Nanobody substitutions against a nuclear transport factor 2 family protein

The target is a nuclear transport factor 2 family protein from Actinomycetes.

Target sequence: MDTPGNNVNNVNNVNNVNNVAEPVASFLAAVNAHDRQAFRDTFTQDSVVNDWGQVITGRDNIEKWSDTAFVGSQPHFTVERTSTTDGTVTVIGDWRSTHANGPSRFDFDIDGDRITTMTISEG

Starting nanobody binder, numbered sequentially along the chain: QLQLVESGGGLVQAGGSLRLSCTASGSYVQIGWFRQGPGKEREFVAVIVVLRGITYYVDSVKGRFTISRDNAKNTLYLQMNSLKSEDTAVYYCAAIQLTKSRIRIYWGKGTRVTVSS

In silico complex, binder last:
């Protein structure tokens, strides 16, 4: 008896909770652990962040921005869903911090095991 | 359209100076310089935020390098003084554009700077 010929599979690399791929998994862990060095290490030296239209260029500048507005703001981020489209990883969840609170969307471009761009926008 | 053409690289003794130029046309939110030294990944050097004219530098070049822009000539400059052997690299002009909230980075072909002792 043959198995059915088609398997309905709608997993588009979407993972709602615990199966976020590297390097984004390490990024999220660093954010929630408030680990400045681990956060820094997920980026390349020429990475760029777009924080709601504010562009921060270069890893040293990203770290300085993060020290006040991101990792250094006592964040807690709860992942609600993830997806990957054309190599761009999207993470949507709830962001809580001393700087800002609310639904947040992160879009990551990746080269090898490190993030080259990150865009932060409304979730 | 964004077109970036660098010039001004060359061989210079430690302690010397060079001025790099980048002719850039088109629209962007930031424009600046990156460099890649032998066996190293490309790193940020300096950038101008176009709207406000604010400049940022990597710490290792502060006080030695000055980024500036001549808007009438659409030309970006990097004045490099007190050069050190660790400044040896291919220097790239780069323009950062936001398109529908996505980051696009346009790169020049690079100009080589070699600092000899």
């Amino acid at each position: 008896m043959d198995t059915p010929g088609n398997n309905v599979n709608n997993v588009n690399n979407v993972n709602n909770v615990n199966n976020v791929a590297e390097p984004v998994a390490s990024f999220l862990a660093a954010v929630n652990a408030h680990d400045r060095q681990a956060f820094r290490d997920t980026f390349t030296q020429d990475s760029v962040v777009n924080d709601w239209g504010q562009v921060i260029t270069g890893r040293d500048n990203i770290e300085k921005w993060s020290d006040t507005a991101f990792v250094g703001s006592q964040p807690h981020f709860t992942v609600e869903r993830t997806s990957t489209t054309d190599g761009t990883v999207t993470v949507i969840g709830d962001w809580r911090s001393t700087h800002a609170n609310g639904p947040s969307r992160f879009d990551f471009d990746i080269d090898g095991d490190r993030i080259t761009t990150m865009t932060i926008s409304e979730g | 359209q964004l077109q970036l053409v660098e010039s001004g690289g060359g061989l210079v003794q430690a302690g010397g100076s060079l001025r790099l130029s980048c002719t850039a046309s088109g629209s962007y939110v930031q424009i600046g310089w990156f460099r890649q030294g032998p066996g190293k990944e490309r790193e940020f050097v300096a950038v101008i935020v176009v709207l406000r004219g604010i400049t940022y530098y990597v710490d290792s070049v502060k006080g030695r390098f000055t980024i500036s822009r001549d808007n009438a000539k659409n030309t970006l400059y990097l004045q490099m003084n007190s050069l050190k052997s660790e400044d040896t690299a291919v220097y790239y002009c780069a323009a950062i554009q936001l398109t529908k909230s996505r980051i696009r980075i346009y790169w020049g072909k690079g100009t080589r700077v070699t600092v000899s002792s």

All structures and outcomes here are computed by a structure prediction model, and none has been tested by experiment.

1. What does threonine in place of the binder's Gln97 do? Prediction: The mutant scores below the starting design, which remains the running best. Gln97 has no steady contact with the target, yet with the shorter, branched threonine the binder cannot be placed confidently. The contacts do not explain this, though Gln97 may help shape the loop that meets the target.

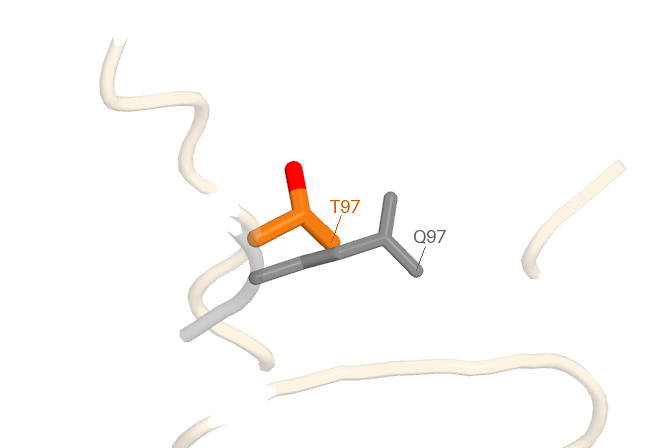
Threonine in place of the binder's Gln97, with the old side chain gray and the new one orange; target residues, blue in the close-ups, are too distant to be drawn here. Here and below, any dashes link polar atoms that lie close in one sampled model; the description keeps to bonds found in a majority of the models.

2. How does the binder fare with glutamate in place of Thr99? Prediction: The substitution is expected to help greatly, and this mutant becomes the running best. Neither threonine nor glutamate touches the target consistently, so no direct contact accounts for the gain. The added negative charge might act through the binder's own loop, which is rich in lysine and arginine.

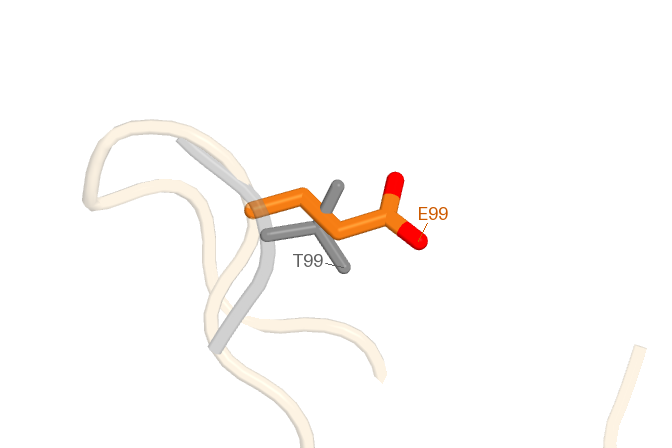
Glutamate in place of the binder's Thr99, with no target residue near enough to draw.

3. What happens with histidine in place of the binder's Ile103? Prediction: This mutant scores far below the running best and is set aside. Ile103 rests against Val48, Val49, Asn50 and Thr117 on the target's strands, while histidine leaves the binding pose uncertain. A flat, polar ring probably suits this patch less well than a branched hydrocarbon does.

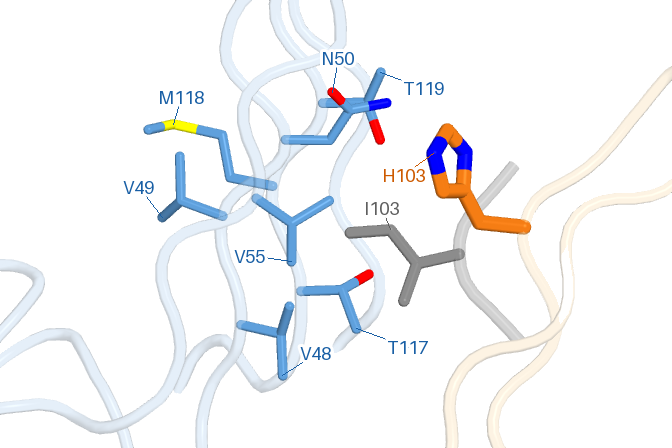
Histidine in place of the binder's Ile103, overlaid on the earlier pose near target Val48, Val49, Asn50 and Thr117.

4. What is the effect of methionine in place of the binder's Gln30? Prediction: It is expected to hurt badly, so Gln30 stays. Glutamine lies against target Val55 and forms hydrogen bonds with that residue's backbone and with target Thr57. The mutant yields no reliable pose. Methionine has a similar reach but no amide, which suggests that the hydrogen bonds matter.

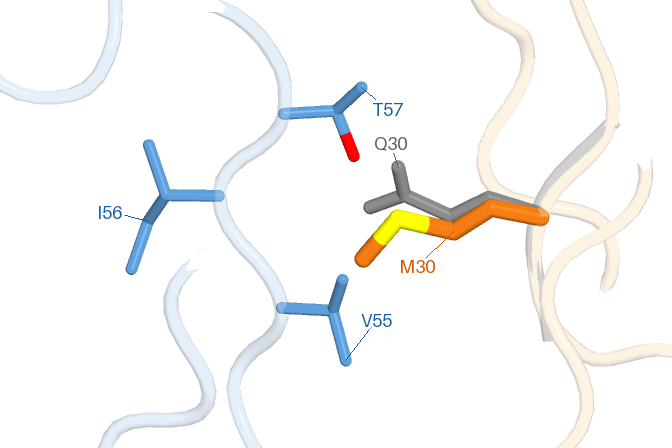
Methionine in place of the binder's Gln30, overlaid on the earlier pose near target Val55, Ile56 and Thr57.

5. How does serine in place of the binder's Leu51 compare? Prediction: The mutant scores above the running best and replaces it, carrying Ser51 forward with Glu99. Neither side chain makes a lasting target contact. A small polar residue may suit this part of the binder better than a hydrophobic one, but the interface offers no explanation.

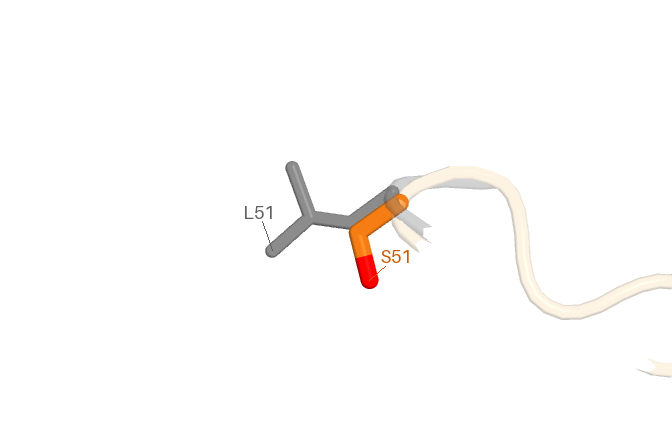
Serine in place of the binder's Leu51, with no target residue close enough to show.

6. What comes of tryptophan in place of the binder's Gln30? Prediction: The running best scores far above this mutant and is kept. Where glutamine bonds to the target's Val55 backbone and Thr57, tryptophan gives no dependable placement. Its large ring can donate a hydrogen bond, but probably cannot reproduce the geometry of the slim amide.

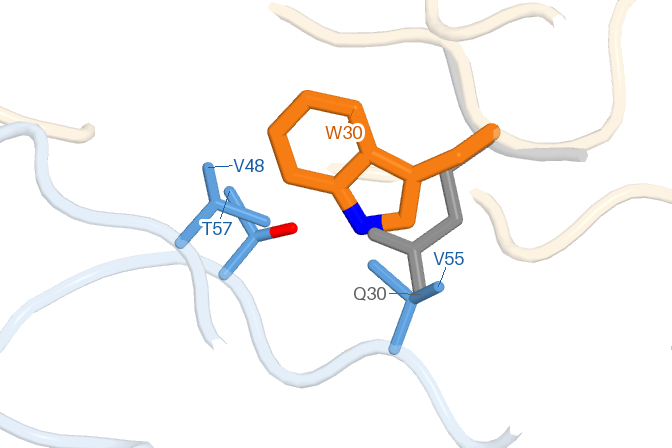
Tryptophan in place of the binder's Gln30, overlaid on the earlier pose near target Val48, Val55 and Thr57.

7. What does phenylalanine in place of the binder's Leu98 do? Prediction: It is expected to hurt considerably and is not kept. Like leucine, phenylalanine touches target Asn50 and Val55, and it also reaches Gly53. Elsewhere, binder Arg102 and Trp107 come to rest on target Thr88 and Asp46, respectively, and binder Asp59 is no longer near the like-charged target Asp60. However, binder Glu41 loses its hydrogen bond to target Gln45. The rigid ring may shift the whole binder, so added contacts need not mean a better fit.

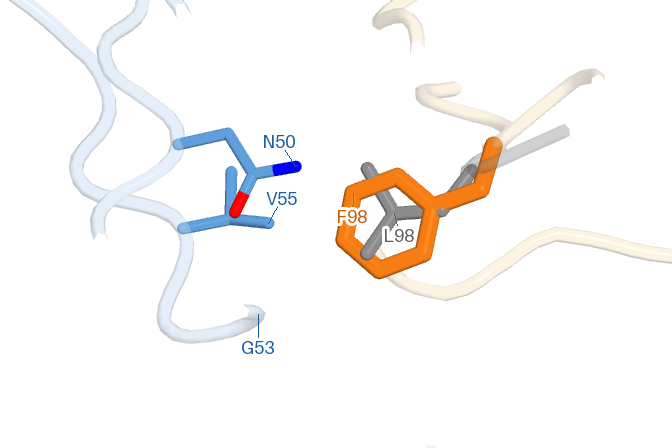
Phenylalanine in place of the binder's Leu98, beside target Asn50, Gly53 and Val55.

8. How does the binder respond to tyrosine in place of Ile103? Prediction: The mutant scores far below the running best, which keeps isoleucine. The original side chain fits against target Val48, Val49, Asn50 and Thr117, but no trustworthy arrangement emerges with tyrosine. Its long aromatic side chain is probably too bulky for the space.

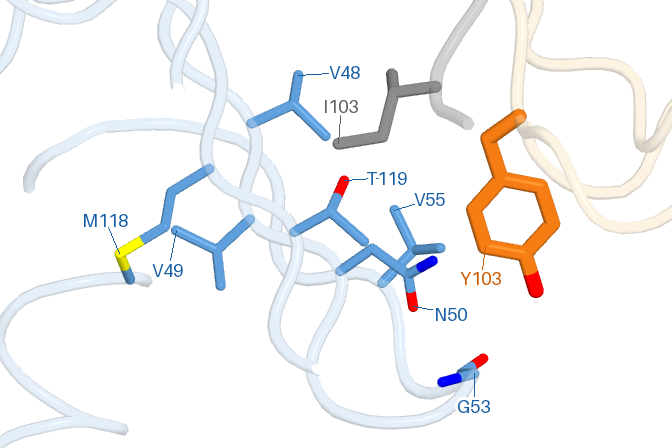
Tyrosine in place of the binder's Ile103, overlaid on the earlier pose near target Val48, Val49, Asn50 and Thr119.

9. What about threonine in place of the binder's Ile103? Prediction: This substitution is expected to hurt greatly and is dropped. Threonine hydrogen-bonds to target Thr119 through both backbone and side chain, but gives up isoleucine's packing against Val48, Val49, Asn50 and Thr117. Binder Ser101 also loses its backbone hydrogen bond to target Asn50. Binder Ile96, Arg102 and Ile105 gain contacts with target Val55, Thr88 and Thr117, respectively, yet the new interactions apparently cannot make up for the lost ones.

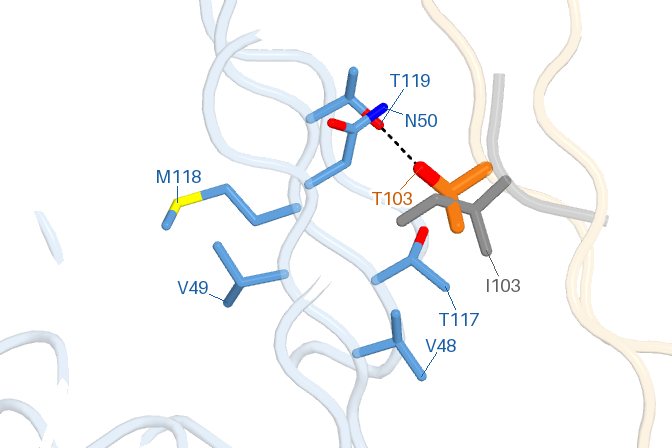
Threonine in place of the binder's Ile103, beside target Val48, Val49, Asn50, Thr117 and Thr119.

10. Where does leucine in place of the binder's Gln30 leave the design? Prediction: It scores far below the running best, so glutamine is retained. Leucine's side chain cannot form the hydrogen bonds to the target's Val55 backbone and Thr57, and the mutant's pose is uncertain. Together with methionine and tryptophan, it suggests that hydrophobic contact cannot stand in for this amide.

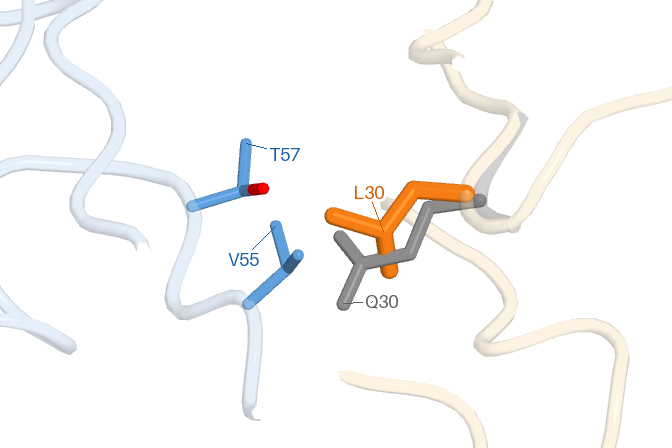
Leucine in place of the binder's Gln30, overlaid on the earlier pose near target Val55 and Thr57.

11. What happens with asparagine in place of the binder's Arg52? Prediction: The substitution is expected to help, and Asn52 joins Ser51 and Glu99 in the running best. Neither arginine nor asparagine engages the target steadily, so the contacts leave the gain unexplained. As with Glu99, the binder becomes less positive, which might contribute.

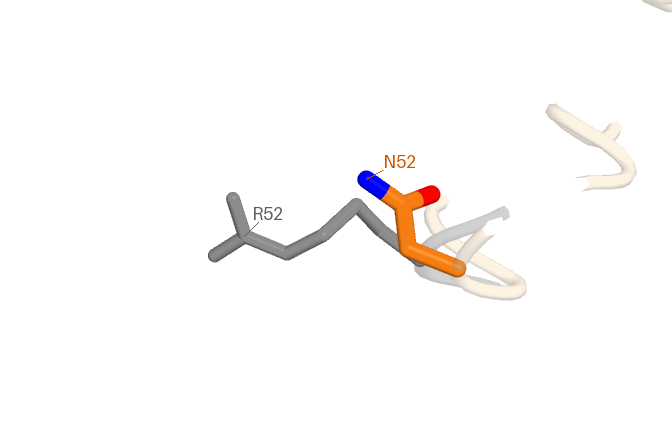
Asparagine in place of the binder's Arg52, with no target residue within drawing range.

12. What is the effect of glycine in place of the binder's Lys100? Prediction: The mutant scores about level with the running best, and lysine stays. The position has no steady target contact before or after, so its side chain appears dispensable. Removing a positive charge is evidently not always enough to improve the design.

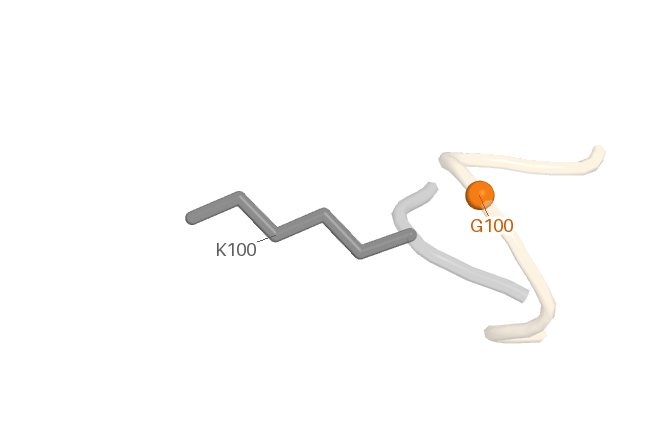
Glycine in place of the binder's Lys100, with no target residue near enough to draw.

13. How does leucine in place of the binder's Ile103 compare? Prediction: It scores below the running best and is not adopted. Leucine keeps the contacts with target Val48, Asn50 and Thr117 but loses Val49, while binder Ile96 gains a contact with target Val55. The cost is smaller than with histidine, tyrosine or threonine, suggesting that the patch prefers an aliphatic side chain and is sensitive even to where it branches.

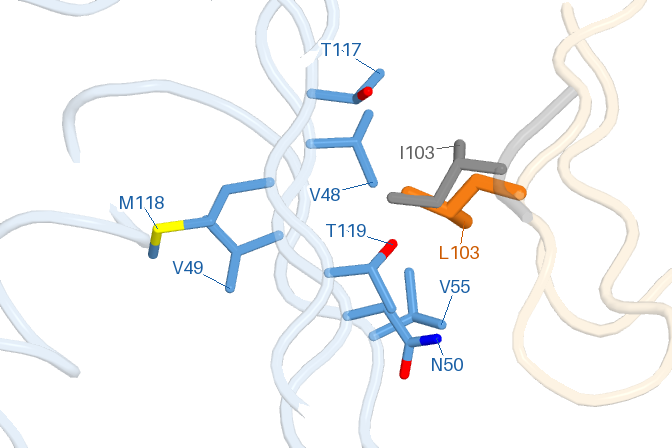
Leucine in place of the binder's Ile103, beside target Val48, Val49, Asn50 and Thr117.

14. What does glycine in place of the binder's Ser101 do? Prediction: It is expected to make little difference, and the running best keeps serine. Both residues form a hydrogen bond to target Asn50 through their backbone. That bond needs no side chain, which probably explains the tolerance.

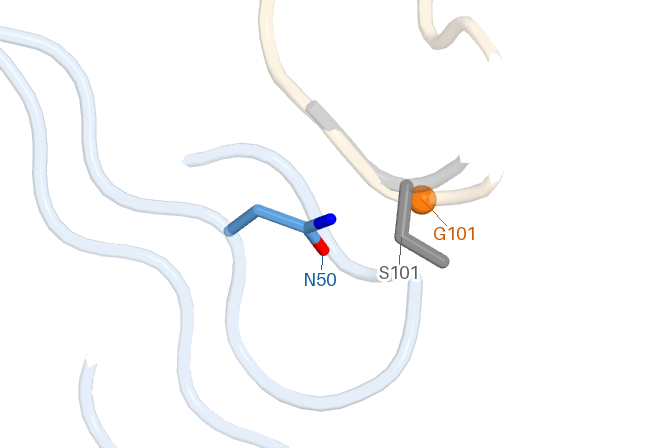
Glycine in place of the binder's Ser101, beside target Asn50.

15. How does the binder fare with tyrosine in place of Leu98? Prediction: This mutant scores far below the running best and is set aside. Leucine sits against target Asn50 and Val55, whereas the tyrosine mutant cannot be positioned with confidence. Taken with phenylalanine, this suggests that an aromatic ring fits the site poorly.

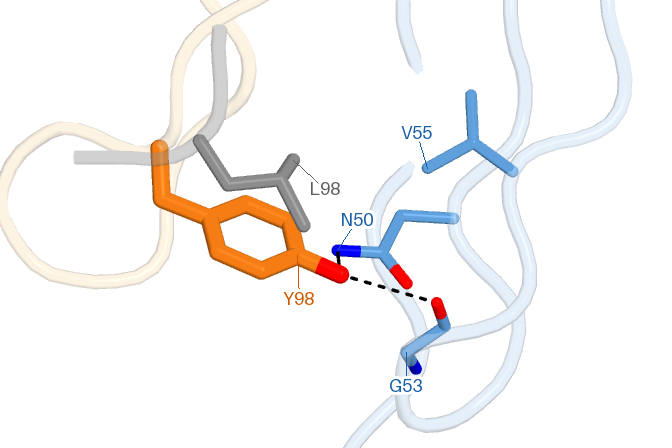
Tyrosine in place of the binder's Leu98, with target Asn50, Gly53 and Val55.

16. What comes of lysine in place of the binder's Leu98? Prediction: The substitution is expected to hurt severely, so Leu98 remains. Lysine trades leucine's packing against target Asn50 and Val55 for a hydrogen bond to the backbone of target Gly53. The bond from binder Ser101's backbone to target Asn50 also disappears. A flexible, charged side chain seems a poor replacement for compact hydrophobic contact.

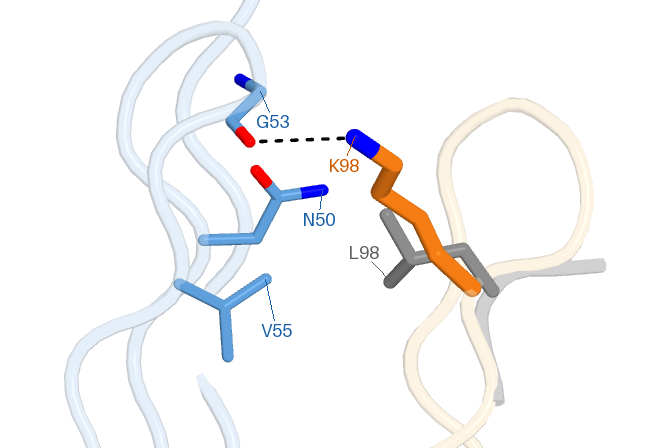
Lysine in place of the binder's Leu98, with target Asn50, Gly53 and Val55.

17. What about lysine in place of the binder's Arg104? Prediction: The mutant and the running best score about the same, and arginine is kept. Neither residue holds a steady target contact, although the neighbouring Ile103 and Ile105 both do. An exchange that preserves the charge probably disturbs little here.

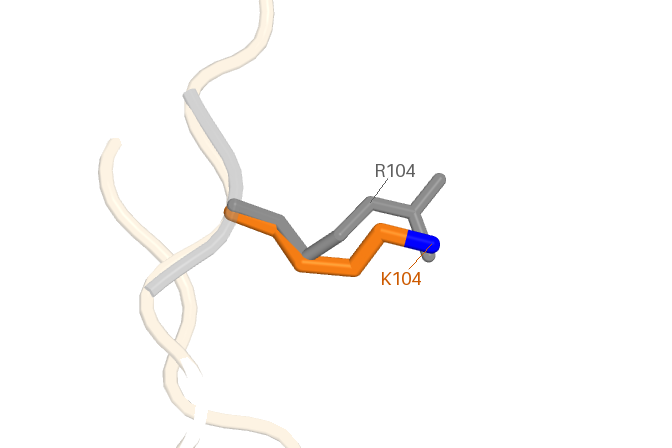
Lysine in place of the binder's Arg104, with no target residue close enough to show.

18. With Asn52 now in the binder, what does tryptophan in place of Gln30 do? Prediction: It again scores far below the running best and is rejected. Glutamine's packing against target Val55 and its hydrogen bonds to Val55 and Thr57 give way to an uncertain pose. The substitution at position 52 does not appear to relax the preference for the amide.

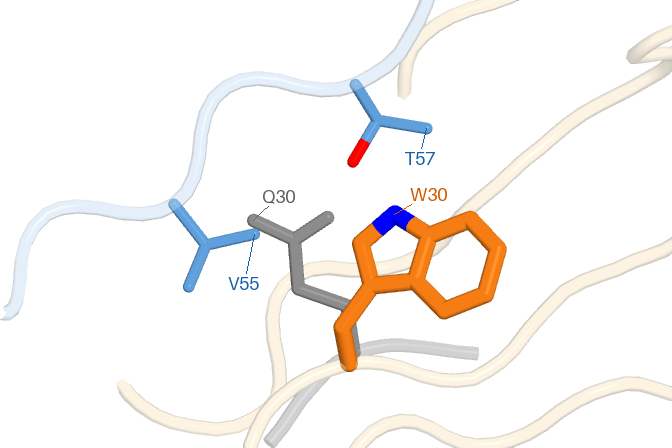
Tryptophan in place of the binder's Gln30, with target Val55 and Thr57.

The best design overall has serine in place of Leu51, asparagine in place of Arg52 and glutamate in place of Thr99. It scores far above the start, and its interface is predicted with confidence.

Final sequence: QLQLVESGGGLVQAGGSLRLSCTASGSYVQIGWFRQGPGKEREFVAVIVVSNGITYYVDSVKGRFTISRDNAKNTLYLQMNSLKSEDTAVYYCAAIQLEKSRIRIYWGKGTRVTVSS

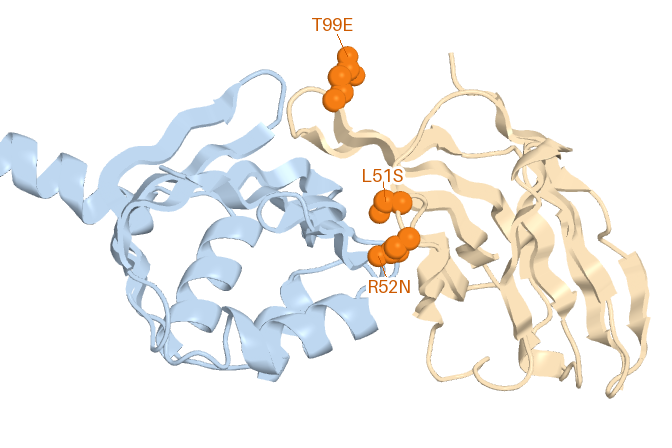
The whole final complex, with the target pale blue, the binder pale orange and the substituted Ser51, Asn52 and Glu99 side chains as orange spheres.

Against this target, the predictions favor compact aliphatic side chains on the strands, beside a well-placed amide. Binder Ile103 covers target Val48, Val49, Asn50 and Thr117, binder Leu98 meets Asn50 and Val55, and binder Gln30 hydrogen-bonds to the Val55 backbone and Thr57. Every replacement tried at these positions is expected to hurt. Binder position 101 reaches target Asn50 through its backbone and accepts serine or glycine.

Other modelled contacts support this core, though no mutant tests them. Binder Ile96 and Ile105 lie against target Val48, and binder Phe34 and Phe44 against target Thr57. Binder Glu41, Arg42, Asp59 and Arg102 form salt bridges with target Arg114, Asp46, Lys64 and Asp109, respectively.

The predicted gains come from binder positions without steady target contact, chiefly Glu99 and then Ser51 and Asn52. The predictions favor combining these with Gln30, Gln97, Leu98 and Ile103, while avoiding hydrophobic replacements at 30, threonine at 97, aromatic rings or lysine at 98, and rings, polar side chains or even leucine at 103.